Scientist: What catches my eye on this target is a phenylalanine on one of its helices, with greasy neighbours around it and charged residues at the edges. The target is a PAS domain-containing protein from Skermanella aerolata, and the binder is a 65-residue minibinder. All of it, the structures as well as the effects on binding, is presumably reasonable guesswork from a structure prediction model, not measurement.

Target sequence: MLSYRTDVVSGLFEQAEHVCLPDSPLRSATASRLRDWWWREAERGLPRKQRFDVLEHFDAAPDLFLVEVLPDDEFRTRLIGEHAKAHVEAGRLGAVLRWNDPQAFRQVLWRYYNRVVTERCPMMCVGDVHYAATKSRLYEGLDCPLSTDGTHVTHILGVLTVF
Starting binder sequence: MTVEEFIERMLKVPEIRDLSTEQKKKAVFAEAKKLGIISDDGDESLLTEEEAQRLVDLYDKKLKE

Colleague: That phenylalanine is target F58. In the starting model, binder V3, F6 and I37 rest against it. Binder L46 covers target L64 and L79, while binder R54 and D43 form salt bridges with target D53 and R78. This starting design is the first incumbent.

Scientist: The first step joins F6->Y, on the binder's first helix, with L47->A, in the loop before its third. F6 lies on target F58, and L47 only grazes target V54 and L55. What happens?

Colleague: Computed binding goes down by a large margin, so the start remains the incumbent. The model no longer places either new side chain with confidence, so there are no new contacts to read. Perhaps tyrosine's added polar hydroxyl suits the greasy spot at F58 poorly, but the loss can't be divided between the two substitutions.

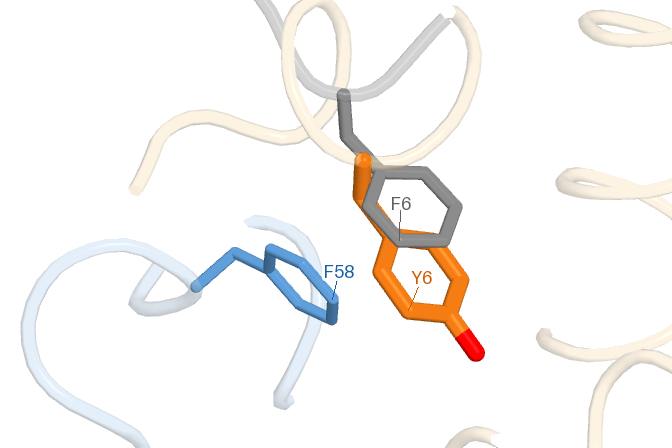
F6->Y on the binder, with the old side chain in gray, the new one in orange and target F58 in blue. Here and below, any dashes link polar atoms that lie close in one sampled model; the text goes by what most predictions agree on, which may be fewer bonds.

Scientist: Next is K64->G, near the end of the binder's third helix. Does losing that lysine matter?

Colleague: Computed binding stays about level, and the incumbent is kept. Neither the lysine nor the glycine has a steady contact with the target, which probably explains the indifference.

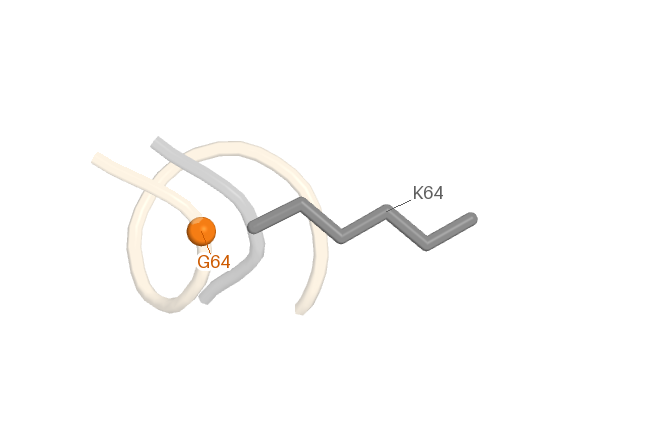
K64->G on the binder, with no target residue close enough to be drawn.

Scientist: And K26->R, on the second helix, which keeps the positive charge?

Colleague: No real change is predicted here either, and the incumbent stays. Both side chains sit away from the target. Binder L55 picks up a contact with target F58, but that brings no clear gain.

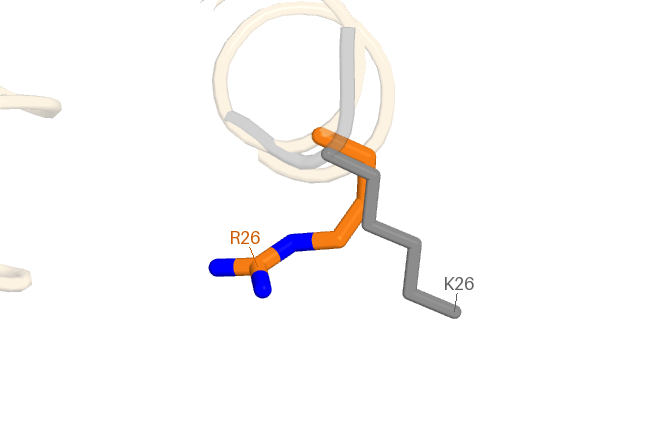
K26->R on the binder, with no target residue close enough to be drawn.

Scientist: The following step is Q23->E + E51->Q. Position 23 is on the second helix, off the target. E51, on the third, lies near target D53, bonds to the backbone of target V54 and touches V54 and L55. How does the pair do?

Colleague: It is predicted to improve binding, and it becomes the incumbent. Q51 now hydrogen-bonds to target D53 and still packs against target L55, though the bond to V54's backbone is gone. A likely reason is charge: glutamate sits beside a like-charged aspartate, and glutamine is neutral. E23 still makes no steady target contact, but its share is untested.

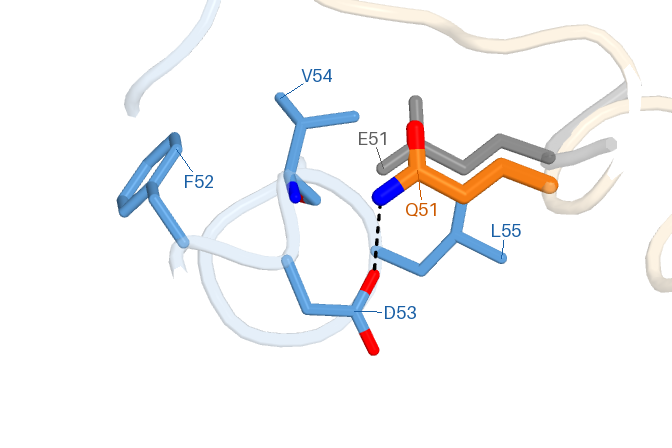
E51->Q on the binder, with target F52, D53, V54 and L55.

Scientist: Now I37->K + Q51->L. The isoleucine is in a loop against target F58, and Q51 is the residue bonded to target D53. Does the exchange of greasy and polar help?

Colleague: Computed binding falls a long way, and the incumbent holds. Neither new side chain is placed confidently. One plausible reason is that lysine brings a charge to a greasy patch while leucine can't replace glutamine's hydrogen bond, but the two effects aren't separated.

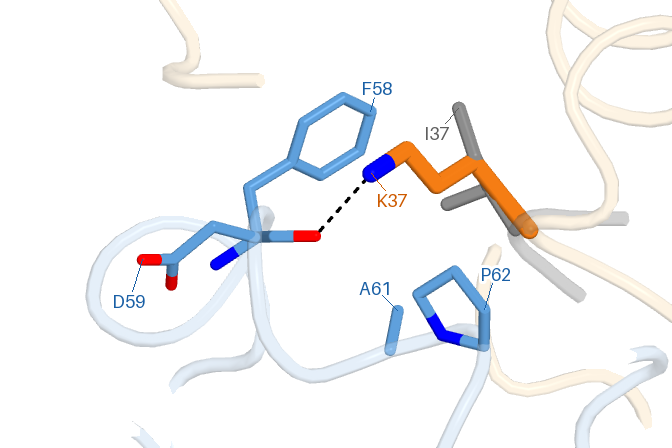
I37->K on the binder, with target F58, D59, A61 and P62.

Scientist: What about G36->I alone? That glycine is in the loop after the second helix, just brushing target P62, G81 and E82.

Colleague: It is predicted to impair binding, so the incumbent is unchanged. I36 does reach target A61, but the binder shifts, and neighbouring I37 leaves F58. Binder D41 also loses its salt bridge with target K85. My inference is size: a bulky side chain may not fit where glycine did.

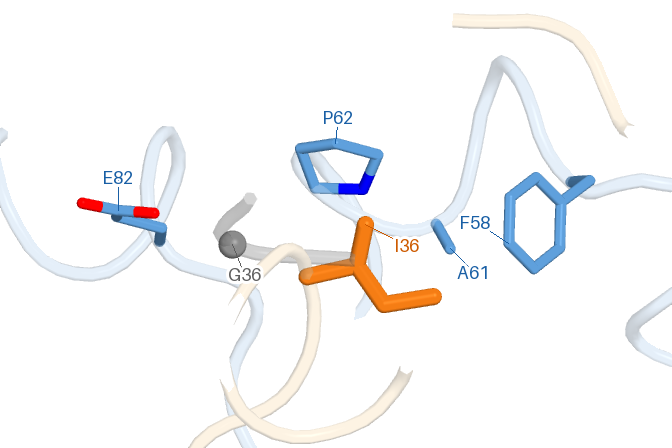
G36->I on the binder, with target F58, A61, P62 and E82.

Scientist: Then S39->T + L46->E, both in loops. S39 is near target I80 and E82; L46 packs against target V54, L64 and L79. Which way does it go?

Colleague: Sharply down in computed binding, with no new incumbent. T39 looks well placed, touching target I80 and hydrogen-bonding to E82. E46, however, keeps only L79 of leucine's three partners. A charged group in a greasy pocket is the likelier culprit, although the step doesn't test it alone.

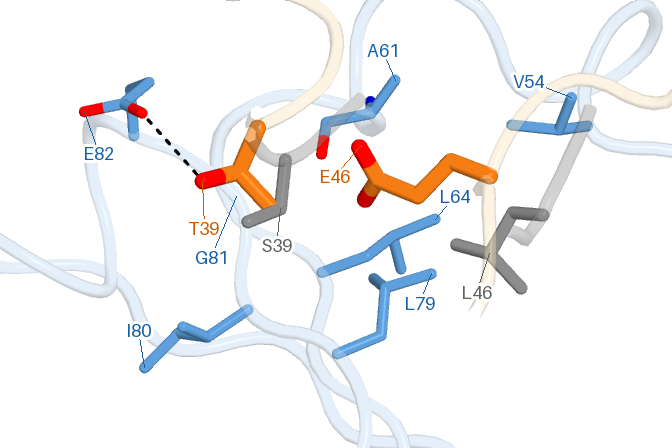
S39->T and L46->E on the binder, with target V54, A61, L64, L79, I80, G81 and E82.

Scientist: E44->Q comes next, by itself. This loop glutamate has salt bridges with target K49 and R78, and it packs on L79. What does removing its charge do?

Colleague: Computed binding goes up, and Q44 joins the incumbent. That is surprising, because both salt bridges disappear, leaving Q44 packed on target R78 and L79. Elsewhere, binder M1 and L35 now reach target F58, and L35 pairs backbone to backbone with target E82, while I37 leaves F58. The contacts don't settle why the balance is favourable.

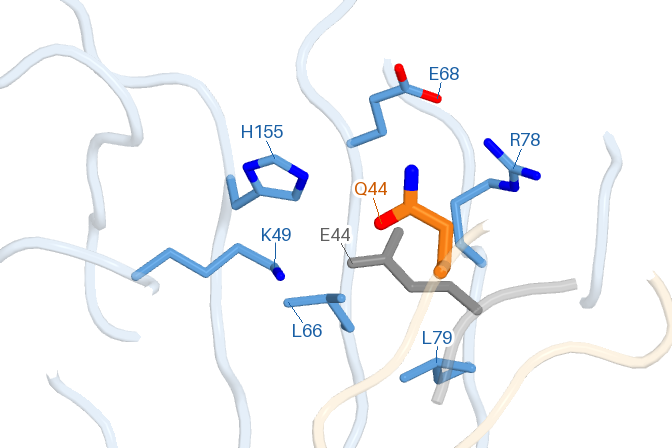
E44->Q on the binder, with target K49, L66, E68, R78, L79 and H155.

Scientist: Does a larger aromatic help at 46? The step is D43->V + L46->W, where D43 holds a salt bridge with target R78 and L46 packs on L79.

Colleague: No, binding is predicted to be far weaker, and the incumbent survives. W46 touches many more target residues, among them F52, V54, L64 and L157. Yet the binder shifts, V43 has no steady contact, and M1 and L35 leave F58. Tryptophan may simply be too big here, but the lost D43 charge is mixed in.

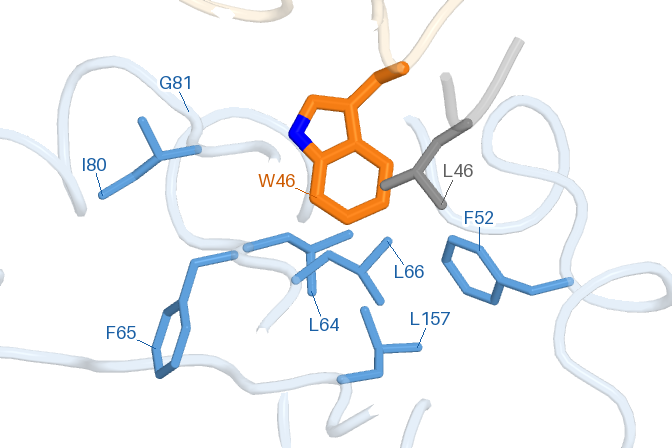
L46->W on the binder, with target F52, L64, F65, L66, I80, G81 and L157.

Scientist: K34->Y + Q51->I, then. K34, on the second helix, only skims target E82; Q51 bonds to target D53 and packs on L55.

Colleague: The pair is predicted to impair binding, and the incumbent stays put. I51 packs on target V54 and L55 but gives up the hydrogen bond to D53, a polar partner that isoleucine can't satisfy. That may be the cost, though Y34 also lacks a steady contact and I37 loses A61.

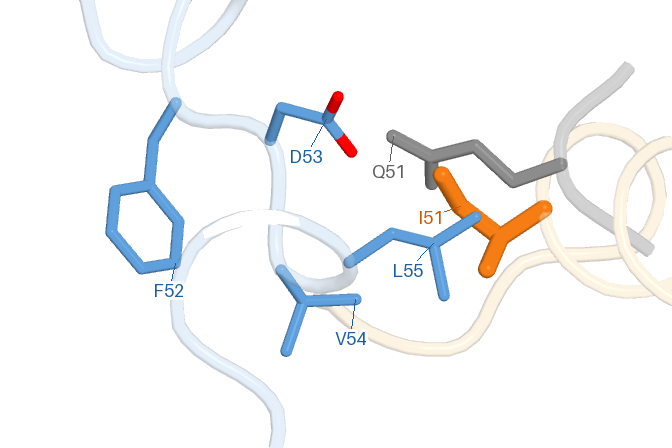
Q51->I on the binder, with target F52, D53, V54 and L55.

Scientist: Would a neutral polar residue do better at 46? Here it is L46->Q, with D60->M on the third helix, away from the target.

Colleague: Computed binding drops, so the incumbent carries on. Q46 only grazes target V54, A61, L64 and L79, and the binder moves. L35 loses both F58 and its backbone pairing with E82, while I37 returns to F58. Glutamine's polarity probably fits this greasy pocket poorly, with M60's part unknown.

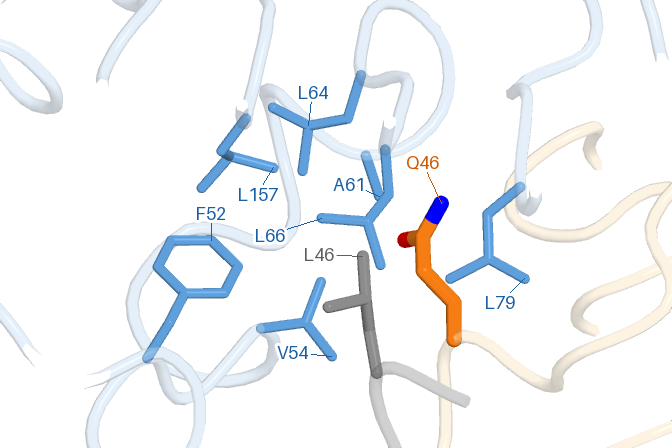
L46->Q on the binder, with target F52, V54, A61, L64, L66, L79 and L157.

Scientist: A bigger step: T2->M + G36->T + D43->Y + Q44->Y. The first is near the binder's start, the others in its loops. Do the added contacts pay?

Colleague: They don't: computed binding falls steeply, and the incumbent is retained. M2 packs on target D59, T36 hydrogen-bonds to the backbone of I80 and E82, and Y44 bonds to E68 and R78. Against that, Y43 loses the salt bridge with R78, and L35 loses its backbone pairing with E82. With four substitutions at once, no single cause can be named.

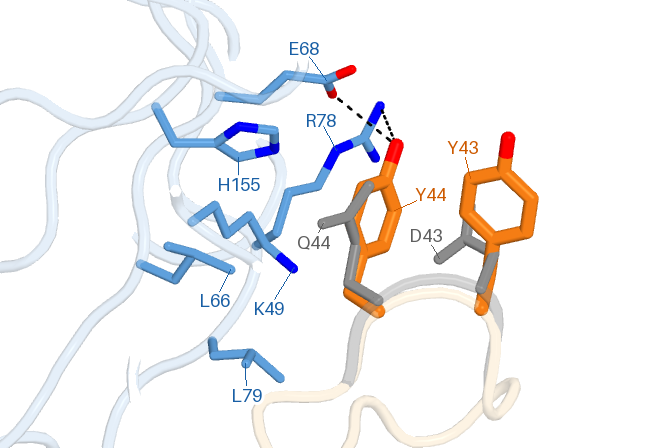
D43->Y and Q44->Y on the binder, with target K49, L66, E68, R78, L79 and H155.

Scientist: L35->Y stands alone. L35 ends the second helix, packed on target F58, A61 and P62 and paired through its backbone with E82.

Colleague: It is predicted to impair binding, and the incumbent remains. The backbone pairing survives, but Y35 loses the packing on all three residues. Tyrosine's size and polar hydroxyl probably suit this spot less than leucine.

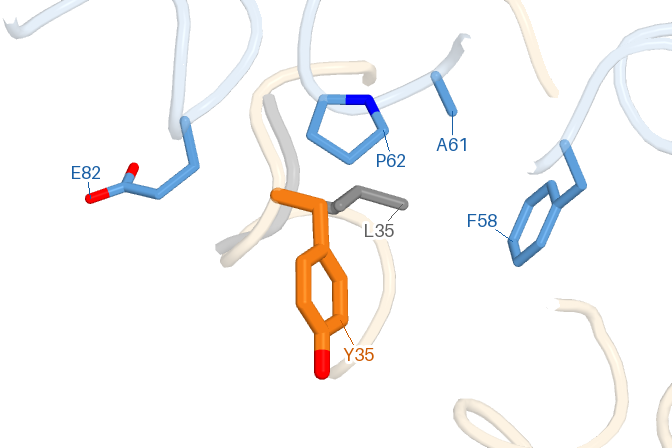
L35->Y on the binder, with target F58, A61, P62 and E82.

Scientist: Next, D43->E + Q44->Y + Q51->I + R54->K. Two of these keep their charge. Does that preserve the salt bridges?

Colleague: It preserves neither, and computed binding goes down; the incumbent is unaltered. E43 no longer holds target R78, and K54 keeps its packing on target L55 but not its bridge to D53. I51 also lacks the bond to D53, while Y44 bonds to E68 and R78. Lost polar contacts around D53 may contribute, but the substitutions can't be untangled.

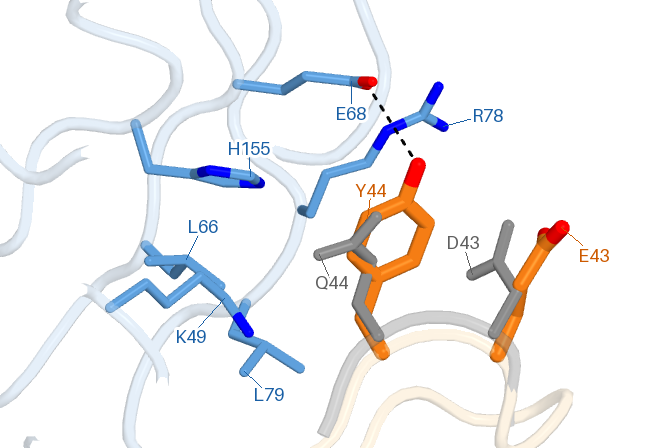
D43->E and Q44->Y on the binder, with target K49, L66, E68, R78, L79 and H155.

Scientist: Now V3->I + K12->A + I37->L + Q44->E. Positions 3 and 12 are on the first helix, 12 off the target. I37 packs on target V54 and A61, and 44 gets its glutamate back.

Colleague: The combination is predicted to improve binding and becomes the incumbent. I3 stays on F58 and L37 on V54 and A61. E44 forms a salt bridge with target K49, hydrogen-bonds to H155 and packs on L66, R78 and L79. Opposite charges at E44 and K49 may help, but the gain belongs to the group. It comes even though D43 loses its bridge to R78.

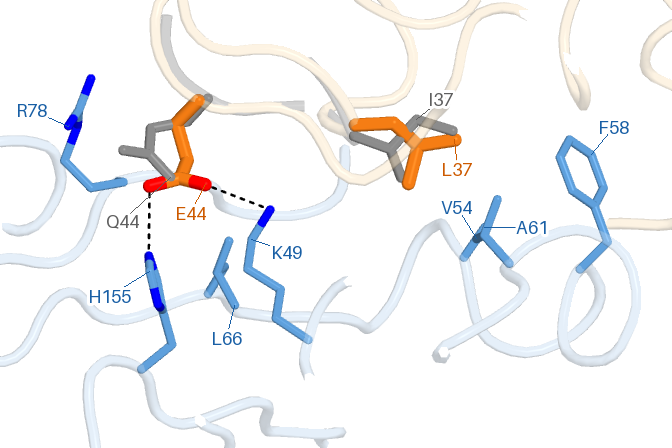
I37->L and Q44->E on the binder, with target K49, V54, F58, A61, L66, R78 and H155.

Scientist: L35->F + S39->L + L46->K + Q51->W follows: three changes toward greasy, one toward charge. What does the model make of it?

Colleague: A large loss in computed binding, and the incumbent stands. L39 gains target L64, L79 and I80, but K46 has no steady contact and F35 barely meets P62. W51 packs on V54 without the bond to D53, and the binder shifts. Lysine's charge is a poor match for the pocket L46 fills, though it is only one candidate among four.

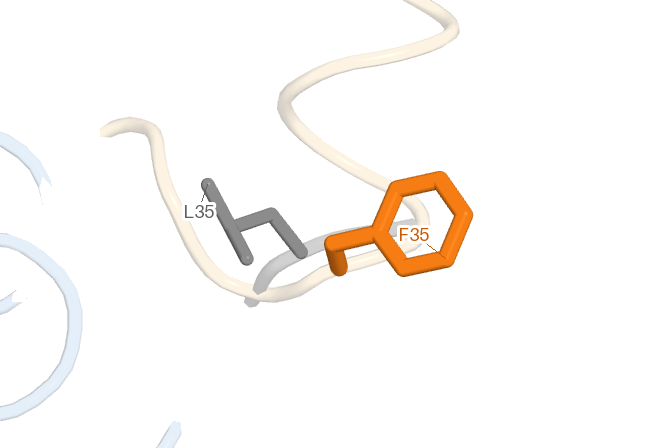
L35->F on the binder, with the old binder laid onto the new pose and no target residue close enough to be drawn.

Scientist: And L55->R on the third helix, where binder L55 meets target L55?

Colleague: Binding is predicted to be much weaker, and the incumbent is kept. R55 still packs on target L55, and Q51 even gains contacts with F52 and D53. But R9 loses its salt bridge with E82, and L35 retreats from P62 and E82. Putting a charge against a greasy leucine is a likely part of the cost.

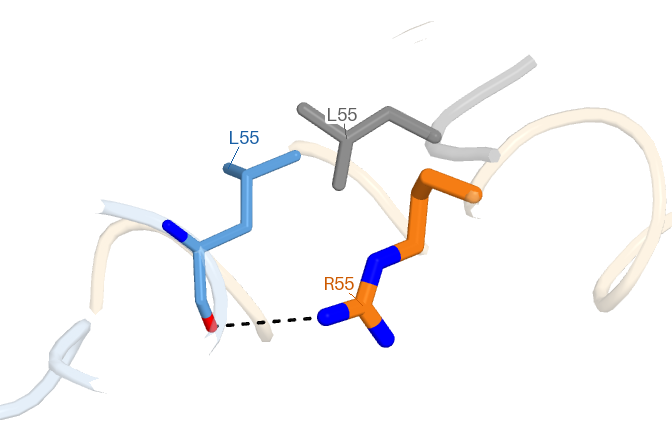
L55->R on the binder, with target L55.

Scientist: So which design finishes on top?

Colleague: The one from the V3->I + K12->A + I37->L + Q44->E step, predicted to bind far better than the start. It also carries Q23->E and E51->Q, and position 44 is back to its original glutamate.

Final binder sequence: MTIEEFIERMLAVPEIRDLSTEEKKKAVFAEAKKLGLISDDGDESLLTEEQAQRLVDLYDKKLKE

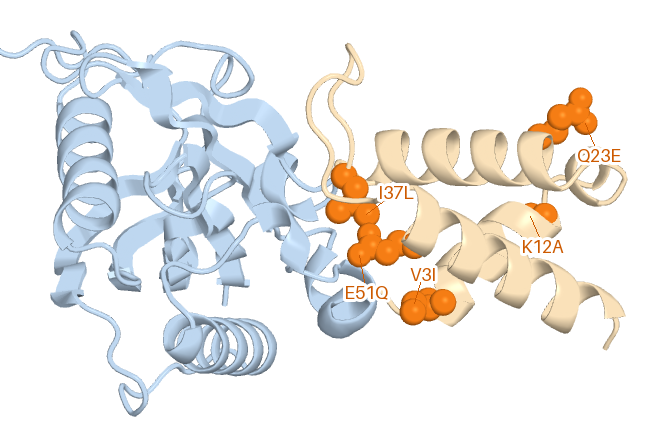
The whole final complex, with the target in pale blue, the binder in pale orange and the side chains that differ from the start as orange spheres.

Scientist: What does this target want from a binder, then?

Colleague: The predictions favor greasy side chains of the right size around target F58. Binder positions 3, 6, 35 and 37 serve that area, with isoleucine, phenylalanine, leucine and leucine in the final design. Tyrosine at 35 costs binding by itself; tyrosine at 6 and lysine at 37 appear only in losing pairs.

Position 46 favors leucine, facing target F52, L66 and L79. Glutamate, glutamine, lysine and tryptophan all lose there, though always with companions. Binder L55 should stay greasy, since arginine alone is costly.

Near target D53, a neutral hydrogen-bonding glutamine at 51 and a positive arginine at 54 look best. Greasy replacements at 51 lose every time, but never alone. At 44, glutamine and glutamate each feature in a gain, so the surroundings matter; tyrosine appears only in losing groups. The D43 bridge to R78 seems dispensable, as the final design lacks it.

Avoid bulk at G36, where isoleucine alone hurts. And don't count contacts as proof: W46 gains many and still loses.